The surface this nanobody covers lies on TEN1, a subunit of the CST complex, here from a carnivoran. It takes in a helix near the target's C-terminus, the loop leading into that helix, and the neighbouring strands.

Target sequence: MLPKPGIYYFPWEVSAGQVPDGGALRTFGRLCLYDMTQSRMTLRAQHGSDEHQILVCTKLVEPFQAQIDSLYLVLGELEHQDGGSVVKARVLTCVEGMNLPLLEQAVREQRRYQEERDSSR

Starting nanobody: QWQLVESGGGLVQAGGSLRLSCTASGFTVSDGVTGWYRQTAGNEREWVAFIDRRGSTEYADSVKGRFTISRDNAKNTVYLQMNSLKPEDTAVYYCATLILNGESVPQYWGQGTPVTVSS

A model of the two together, with the target as the first chain:
């Protein structure tokens, strides 16, 4: 069976542990911290009054030019590590100018569509 | 080759109406979520409305009850009907379509159509 390309999860779903270890996923967030020496990004996202953070390993996508406060789309696999989970990025895309409400609506609709396909089998 | 083209902008008196069109070629607009945005000089783009693949709509508070987004799939076109226009609605209006199809995230933007609302 061919590998699936990864389902979009909201960042707050990722931080809540809804993605299984080794699971492929797509997610997004705004870059708040990049530690080049450890190849780690911290992405942030708001959900209601709460801020959620996602750790992203950048080893497979180095070198790249980090843009603090920019919105990034991430494709990768979840990896459990000591002290929490990290997304091991295979693709990072900086999406300057993208309106966050449009992206969130697109993710909501894609998740609805996928759930309907799965339930109609 | 893709295009997304806005039209219908112009000069209108306060209280008047305009209908903006956003026509896609090279991709199917109903495969994604389409939004309308507007921008005034010196400011960031402001979201106005969007329509999803199923035709469900959402609006910014500043335009609720005055603006209506709709889609004609046969014409591959999304519309923004703007009623009861105010001088504060003066802006360049852009449409954008985002398609989440699993392998890429194509994002299409128009070049904008200016709207001026005079008192």
């Amino acid at each position: 069976m061919l590998p699936k390309p990864g389902i979009y999860y909201f960042p707050w779903e990722v931080s809540a542990g809804q993605v299984p270890d080794g699971g492929a996923l797509r997610t997004f967030g705004r870059l708040c911290l990049y530690d080049m020496t450890q190849s780690r990004m911290t992405l942030r996202a708001q959900h209601g009054s709460d801020e959620h953070q996602i750790l992203v390993c950048t080893k497979l996508v180095e070198p790249f030019q980090a843009q603090i406060d920019s919105l990034y789309l991430v494709l990768g696999e979840l990896e459990h590590q000591d002290g929490g989970s990290v997304v091991k990025a295979r693709v990072l895309t900086c999406v300057e100018g993208m309106n966050l409400p449009l992206l969130e609506q697109a993710v909501r609709e894609q998740r609805r569509y996928q759930e309907e396909r799965d339930s109609s089998r | 080759q893709w295009q997304l083209v806005e039209s219908g902008g112009g000069l209108v008196q306060a209280g008047g109406s305009l209908r903006l069109s956003c026509t896609a070629s090279g991709f199917t607009v109903s495969d994604g979520v389409t939004g309308w945005y507007r921008q005034t000089a010196g400011n960031e783009r402001e979201w106005v409305a969007f329509i999803d693949r199923r035709g469900s709509t959402e609006y910014a508070d500043s335009v609720k009850g005055r603006f209506t987004i709709s889609r004609d799939n046969a014409k591959n076109t999304v519309y923004l009907q703007m009623n009861s226009l105010k001088p504060e609605d003066t802006a360049v209006y852009y449409c954008a379509t985002l398609i989440l199809n699993g392998e890429s995230v194509p994002q299409y933007w128009g070049q904008g159509t200016p709207v001026t609302v005079s008192s």

All structures and outcomes here come from computational prediction rather than measurement, so real binding may differ. Residues are numbered sequentially along each chain, not by an antibody scheme.

At the start, the binder's Val33 in CDR1 and Phe50 in CDR2 rest on the target helix around Gln105, while its Asp52, Arg53 and Arg54 meet charged residues farther along. In CDR3, the binder's Leu98, Leu100, Val105 and Gln107 cover a largely nonpolar area. Each candidate is made from, and compared with, the best design so far, called the current lead.

What does Gly102→Asp do in the binder's CDR3?

Result: Predicted affinity is higher, and this candidate becomes the current lead. Glycine makes a backbone hydrogen bond to target Arg26, whereas aspartate only grazes that residue. Elsewhere, binder Leu98 gains contact with target Met98. The local contacts do not explain the gain, though replacing a flexible glycine may steady the loop.

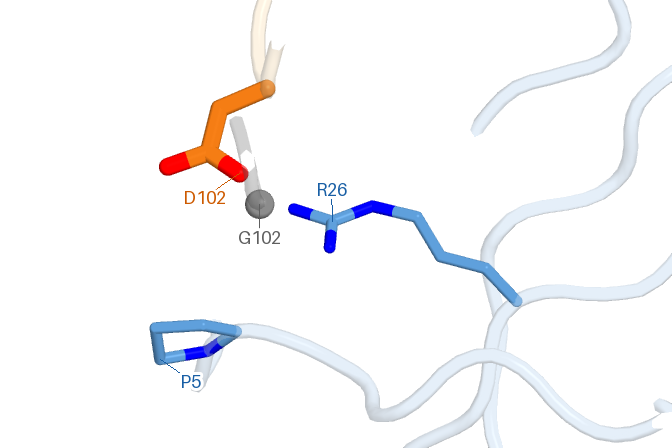
Gly102→Asp beside target Pro5 and Arg26, with the old side chain in gray, the new one in orange and target residues in blue. Each close-up shows one of several predicted models, with close polar atoms joined by dashes; only those that persist from model to model count as bonds in the text.

How does the binder fare with Val33→Ser/Phe50→Ile, in CDR1 and CDR2?

Result: Predicted affinity is much lower, so neither edit is kept. In the current lead, Val33 lies against target Leu102, Gln105 and Ala106, and Phe50 against target Pro101, Leu102 and Gln105. The candidate cannot be placed reliably on the target. A small polar serine and the loss of an aromatic ring probably leave the helix poorly covered, but the two effects cannot be separated.

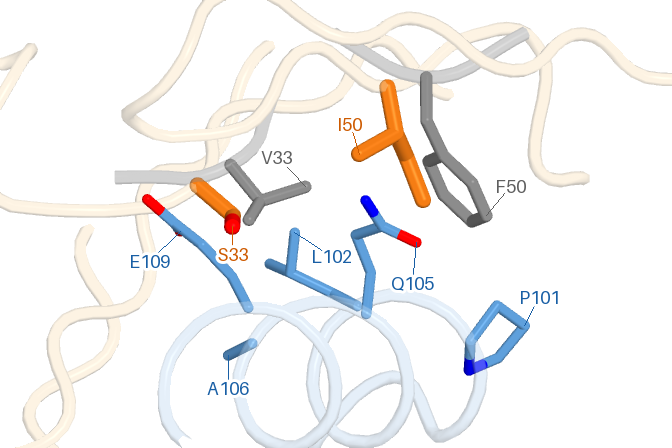
Val33→Ser/Phe50→Ile with target Pro101, Leu102, Gln105, Ala106 and Glu109.

What follows from Arg53→Ala/Leu98→Tyr, in the binder's CDR2 and CDR3?

Result: The pair gives much lower predicted affinity and is dropped. Binder Arg53 has a salt bridge and a backbone hydrogen bond to target Glu109, while binder Leu98 nestles among target Met98, Leu102 and Leu103. Alanine cannot form the salt bridge, and tyrosine brings a bulky, polar-tipped ring to a nonpolar site. Either could be why no dependable binding arrangement emerges.

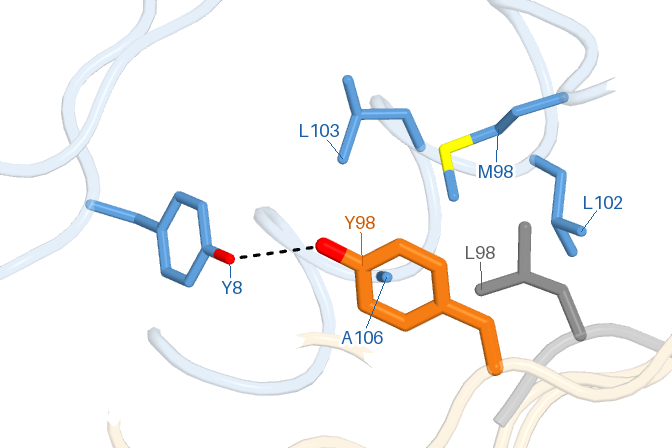
Leu98→Tyr with target Tyr8, Met98, Leu102, Leu103 and Ala106.

What is the effect of Asp102→Thr in the binder's CDR3?

Result: Predicted affinity is about the same, and aspartate stays. Both side chains only brush target Arg26. Since a neutral residue does as well as an acidic one, the earlier gain over glycine probably owes little to charge attraction.

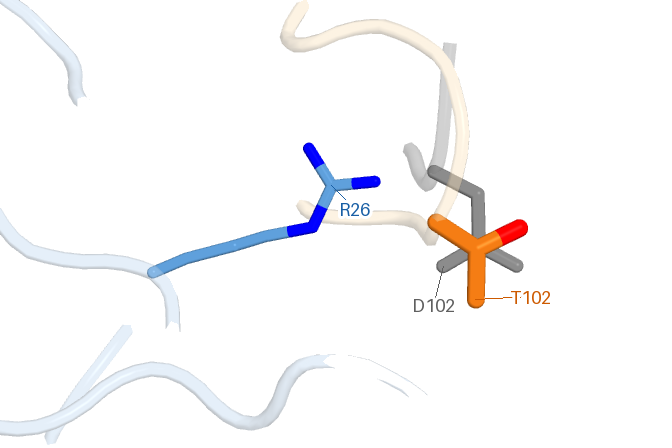
Asp102→Thr beside target Arg26.

How does Glu58→Gln/Val105→Trp, in the binder's CDR2 and CDR3, compare?

Result: This candidate has lower predicted affinity, and the current lead stands. Binder Glu58 makes only glancing contact with target Gln105 and Arg108, while binder Val105 sits against target Leu73 and Met98. The candidate's placement is uncertain. Tryptophan may be too large for the space valine fills, although the lost charge at position 58 could also matter.

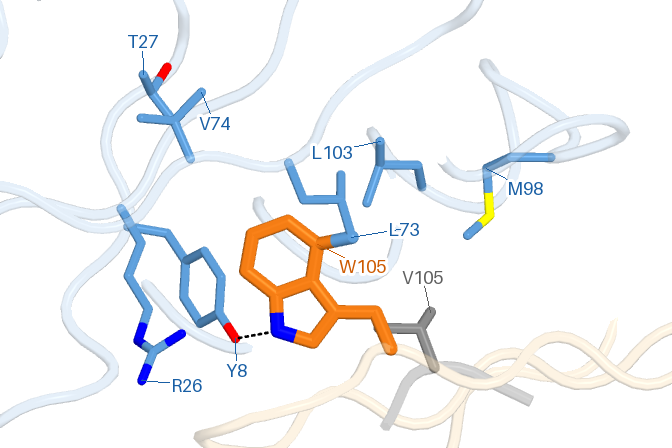
Val105→Trp with target residues including Tyr8, Arg26, Leu73 and Met98.

What happens with Asp52→Asn/Arg54→His, both in the binder's CDR2?

Result: Predicted affinity is higher, and both edits are carried forward. Asp52 holds a negative charge close to target Glu109. Asparagine keeps that contact without the repulsion and hydrogen bonds to target Gln105. At position 54, a salt bridge to target Glu116 gives way to histidine lying against target Glu109 and Tyr113. Binder Glu58 also gains a hydrogen bond to target Gln105, while binder Arg53 loses its salt bridge to target Glu109. Less repulsion and the new contacts appear to outweigh the lost salt bridges, though neither edit can be credited alone.

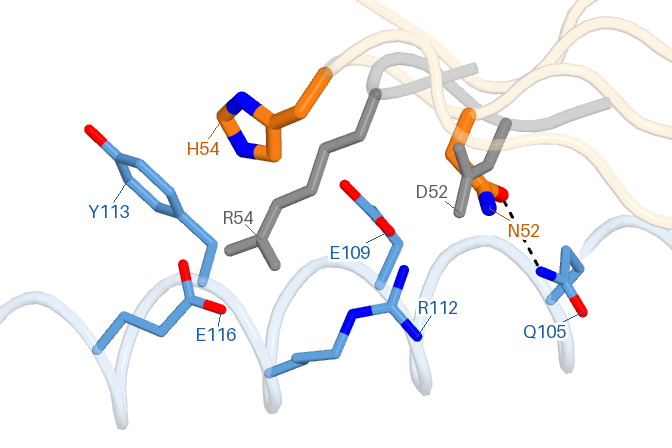
Asp52→Asn/Arg54→His with target Gln105, Glu109, Arg112, Tyr113 and Glu116.

How does the binder respond to Leu98→Met in CDR3?

Result: Its predicted affinity is much lower, so leucine remains. The binder's leucine fits against target Leu102 and Leu103, and with methionine there is no trustworthy model of the complex. Both side chains are nonpolar and similar in size, which suggests that the site depends on leucine's branched, less flexible shape.

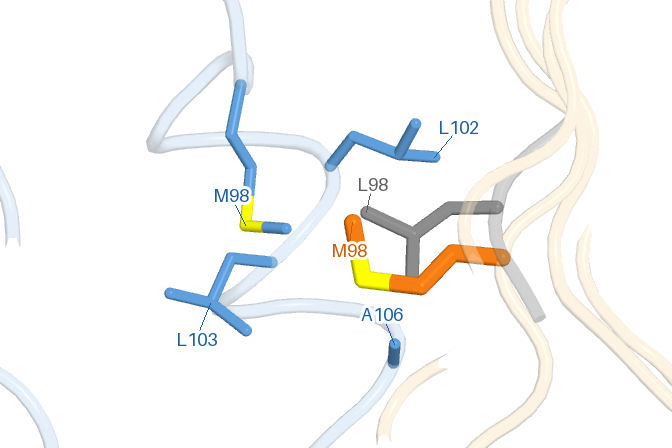
Binder Leu98→Met with target Met98, Leu102, Leu103 and Ala106.

What does Ala96→Phe do at the base of the binder's CDR3?

Result: Affinity is predicted to be far lower, and the edit is discarded. Alanine scarcely reaches target Leu102, and the phenylalanine candidate has no well-defined position on the target. A light contact need not mean spare room: the ring may crowd the interface or the binder's own residues.

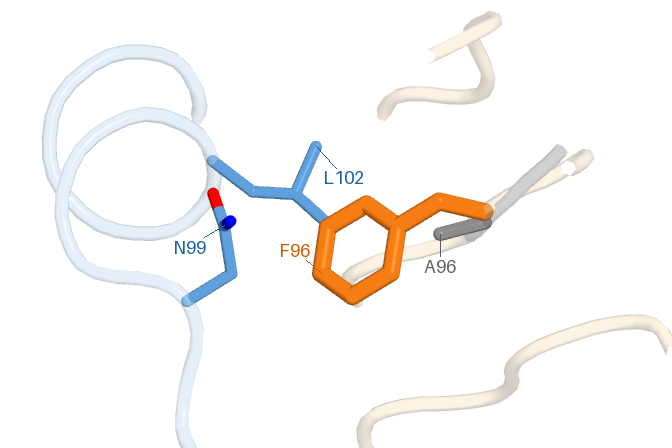
Ala96→Phe, with the variant laid onto the earlier design's pose, near target Asn99 and Leu102.

What comes of Glu103→Tyr in the binder's CDR3?

Result: Predicted affinity is much higher, making this the current lead. Glutamate has no consistent contact with the target. Tyrosine lies against target Leu2, Pro3 and Pro5 in the N-terminal loop and Leu75 on a strand, and it hydrogen bonds to the backbone of Pro3. Alongside it, binder Asn101 gains a backbone hydrogen bond to target Arg26, and binder Asp102 now meets target Pro5. Prolines and leucines offer a good surface for an aromatic ring, which probably anchors this part of the loop.

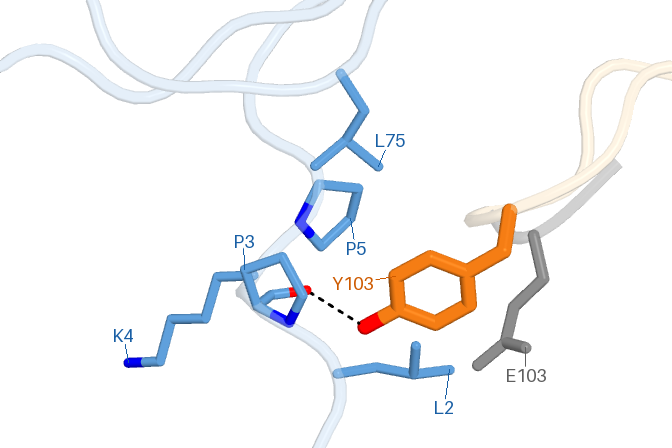
Glu103→Tyr with target Leu2, Pro3, Lys4, Pro5 and Leu75.

How does Asn52→Lys fare in the binder's CDR2?

Result: Lysine gives lower predicted affinity and is not kept. Like asparagine, it hydrogen bonds to target Gln105 and touches Glu109, and binder His54 even gains hydrogen bonds to that glutamate. However, lysine puts a positive charge near target Arg112. With both Glu109 and Arg112 close by, either charge at binder position 52 meets a repelling neighbour, which may be why a neutral amide suits it.

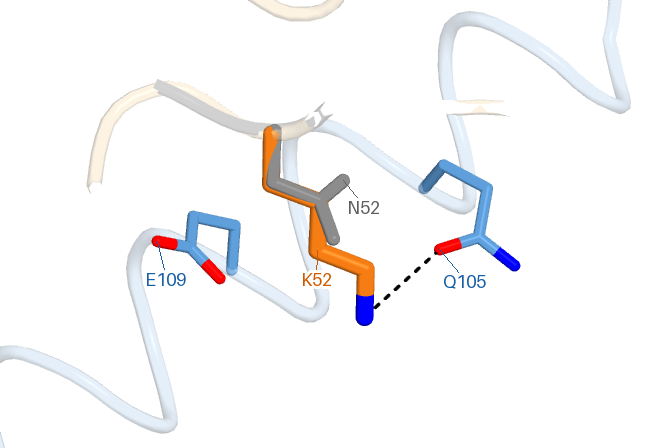
Asn52→Lys with target Gln105 and Glu109.

What is the outcome of Leu100→Lys in the binder's CDR3?

Result: Predicted affinity is far lower, and the current lead is unchanged. Leucine is surrounded by target Tyr8, Ala106, Val107 and Gln110, whereas the lysine candidate finds no reliable fit. The likely cost is taking a charged group out of water and into a mostly nonpolar pocket.

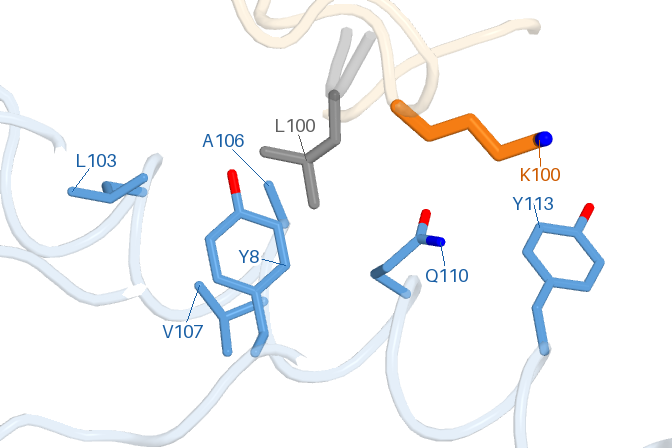
Leu100→Lys with target residues including Tyr8, Ala106, Val107 and Gln110.

Where does Arg53→Tyr, in CDR2, leave the binder?

Result: Predicted affinity is essentially unchanged, so arginine stays. In the current lead, Arg53 has no lasting contact with the target. Tyrosine rests on target Glu109 and Gln110 and hydrogen bonds to their backbone. These added contacts bring no clear benefit, perhaps because they only replace interactions with water.

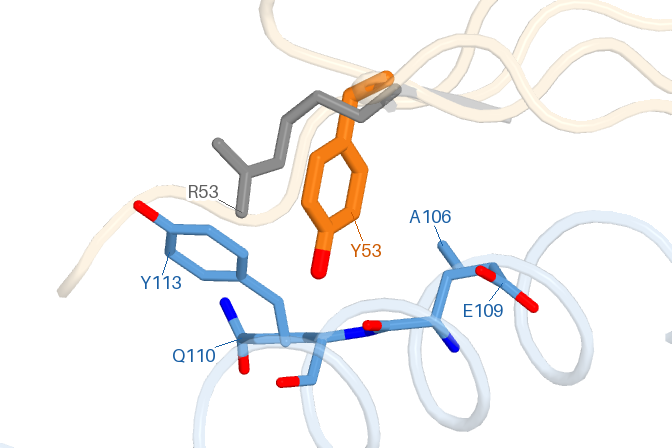
Arg53→Tyr with target Ala106, Glu109, Gln110 and Tyr113.

What happens with Thr97→Ile near the start of the binder's CDR3?

Result: The candidate is much lower in predicted affinity and is set aside. Threonine only skims target Leu102, yet with isoleucine the complex cannot be modelled with confidence. Target contacts do not account for so large a loss. Threonine may instead help to hold the loop's shape.

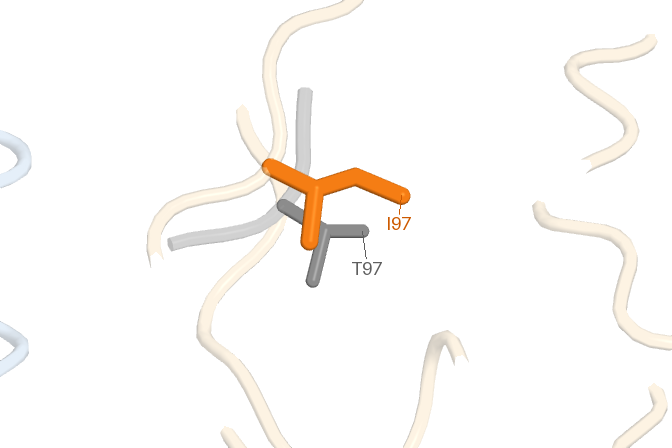
Thr97→Ile, with no target residue close enough to be drawn.

How does the binder do with Thr97→Met/Gln107→Ser, on opposite sides of CDR3?

Result: Predicted affinity is much lower, and neither edit is retained. Thr97 hardly touches the target, but Gln107 hydrogen bonds to the backbone of target Gly97 and Asn99 and lies against Met98. The candidate has no convincing placement. Serine is probably too short to make those bonds, and methionine may disturb the base of the loop. Either or both could be responsible.

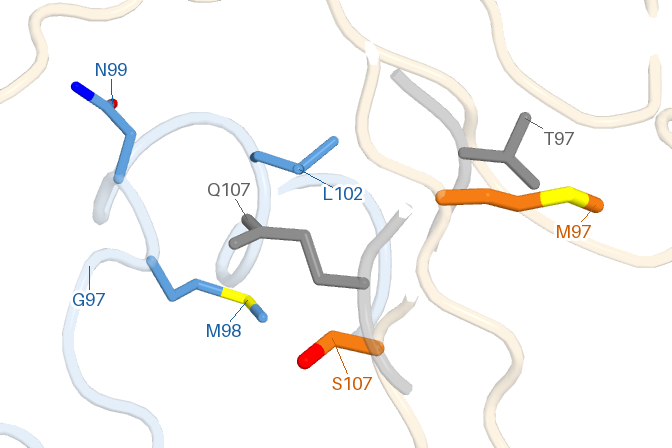
Thr97→Met/Gln107→Ser with target Gly97, Met98, Asn99 and Leu102.

What does Gln107→Glu do in the binder's CDR3?

Result: With glutamate, predicted affinity is lower, so glutamine stays. Glutamate lies against target Met98 and Asn99 and keeps a hydrogen bond to the Asn99 backbone, but the bond to target Gly97 is gone. Glutamine's amide can both donate and accept hydrogen bonds, whereas a carboxylate only accepts them. This stretch of target backbone seems to call for both.

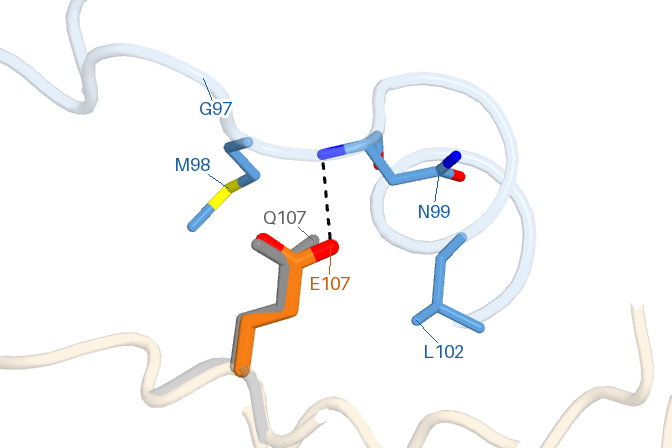
Gln107→Glu with target Gly97, Met98, Asn99 and Leu102.

What follows from Leu98→Phe in the binder's CDR3?

Result: Predicted affinity is far lower, and leucine is retained. Its contacts with target Met98, Leu102 and Leu103 give way to an uncertain binding arrangement. Methionine and phenylalanine each fare poorly here, as does the pair containing tyrosine, so the site appears to select for shape as well as nonpolar character.

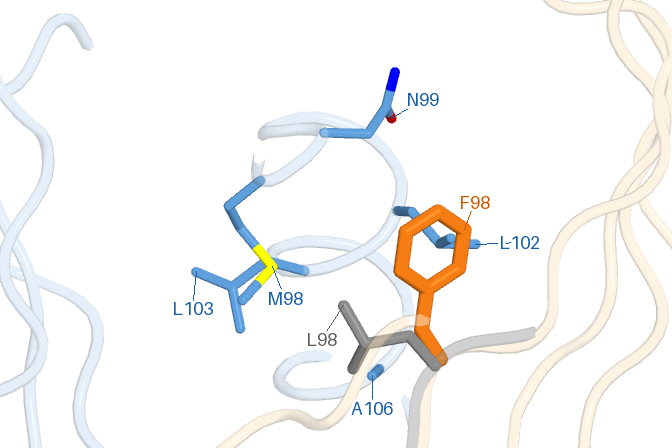
Leu98→Phe, with the variant laid onto the earlier design's pose, near target Met98, Asn99, Leu102, Leu103 and Ala106.

How does Val33→Phe in the binder's CDR1 compare?

Result: It has much lower predicted affinity and is not adopted. Valine touches target Leu102, Gln105 and Ala106, while phenylalanine meets Ala106 and Glu109, farther along the helix. Binder Tyr37 loses its hydrogen bond and packing with target Asn99, and binder Phe50 loses contact with target Gln105. The larger ring seems to shift the binder out of position.

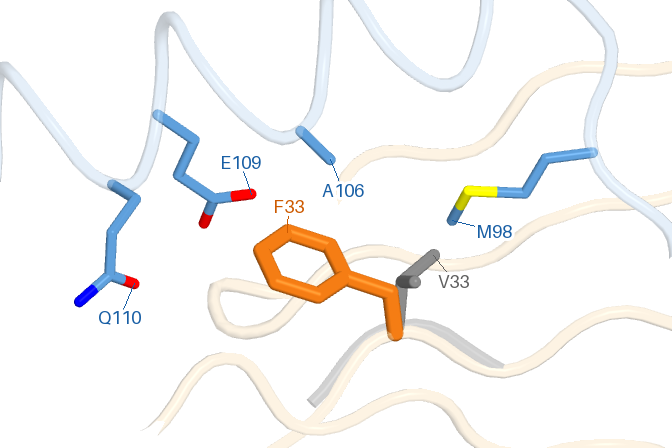
Val33→Phe, with the old binder laid onto the new pose, near target Met98, Ala106, Glu109 and Gln110.

What is the effect of Tyr103→Met in the binder's CDR3?

Result: Predicted affinity is much lower, and tyrosine stays. Methionine merely brushes target Arg26, giving up the contacts with target Leu2, Pro3, Pro5 and Leu75 and the hydrogen bond to the Pro3 backbone. A flexible nonpolar chain apparently cannot stand in for a flat ring bearing a hydroxyl.

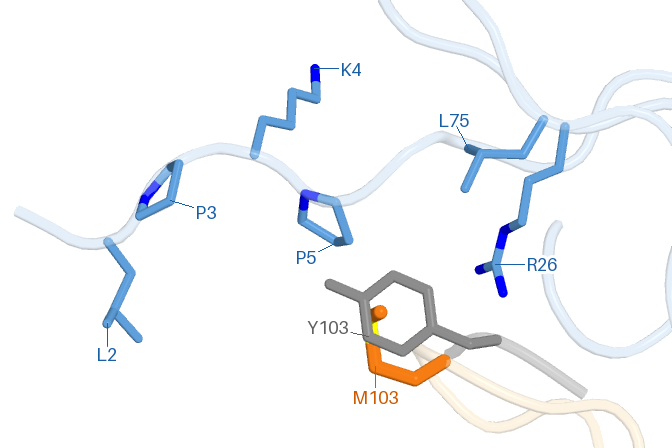
Tyr103→Met with target Leu2, Pro3, Lys4, Pro5, Arg26 and Leu75.

The best design of the series carries Asp52→Asn/Arg54→His/Gly102→Asp/Glu103→Tyr. Its predicted affinity is much higher than that of the starting nanobody, and its interface is modelled with confidence.

Final nanobody: QWQLVESGGGLVQAGGSLRLSCTASGFTVSDGVTGWYRQTAGNEREWVAFINRHGSTEYADSVKGRFTISRDNAKNTVYLQMNSLKPEDTAVYYCATLILNDYSVPQYWGQGTPVTVSS

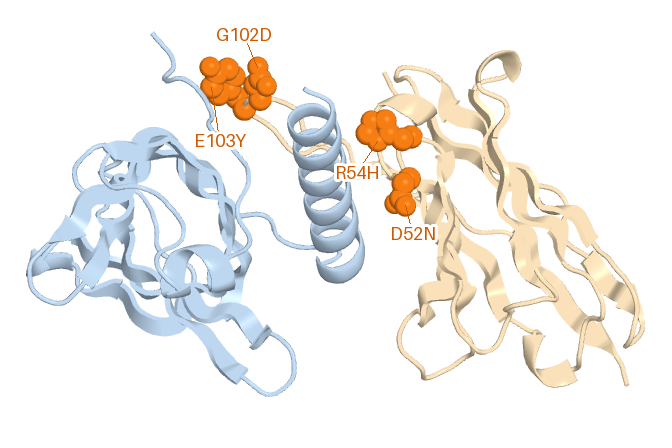
The whole final complex, with the target in pale blue, the binder in pale orange and the side chains that differ from the start as orange spheres.

Against this target, the predictions favor a closely fitted nonpolar core. Binder Leu98 sits against target Met98, Leu102 and Leu103, and binder Leu100 between target Tyr8 and the helix, with a compact valine at binder position 33. The binder's Phe50 and Val105 extend this core, though each is changed only in a paired edit. At binder position 103, the predictions strongly favor tyrosine, which covers the target's N-terminal prolines and bonds to the backbone there.

Around the core, they favor neutral polar side chains: the binder's Gln107 for the backbone of target Gly97 and Asn99, and its Asn52, together with His54, along the charged part of the helix. There is more freedom at binder position 53, which takes arginine or tyrosine, and at 102, which takes aspartate or threonine.

The predictions argue against a charge at binder positions 52, 100 or 107, bulky rings at 33, 96 or 98, and even modest replacements for the binder's Thr97 or Leu98.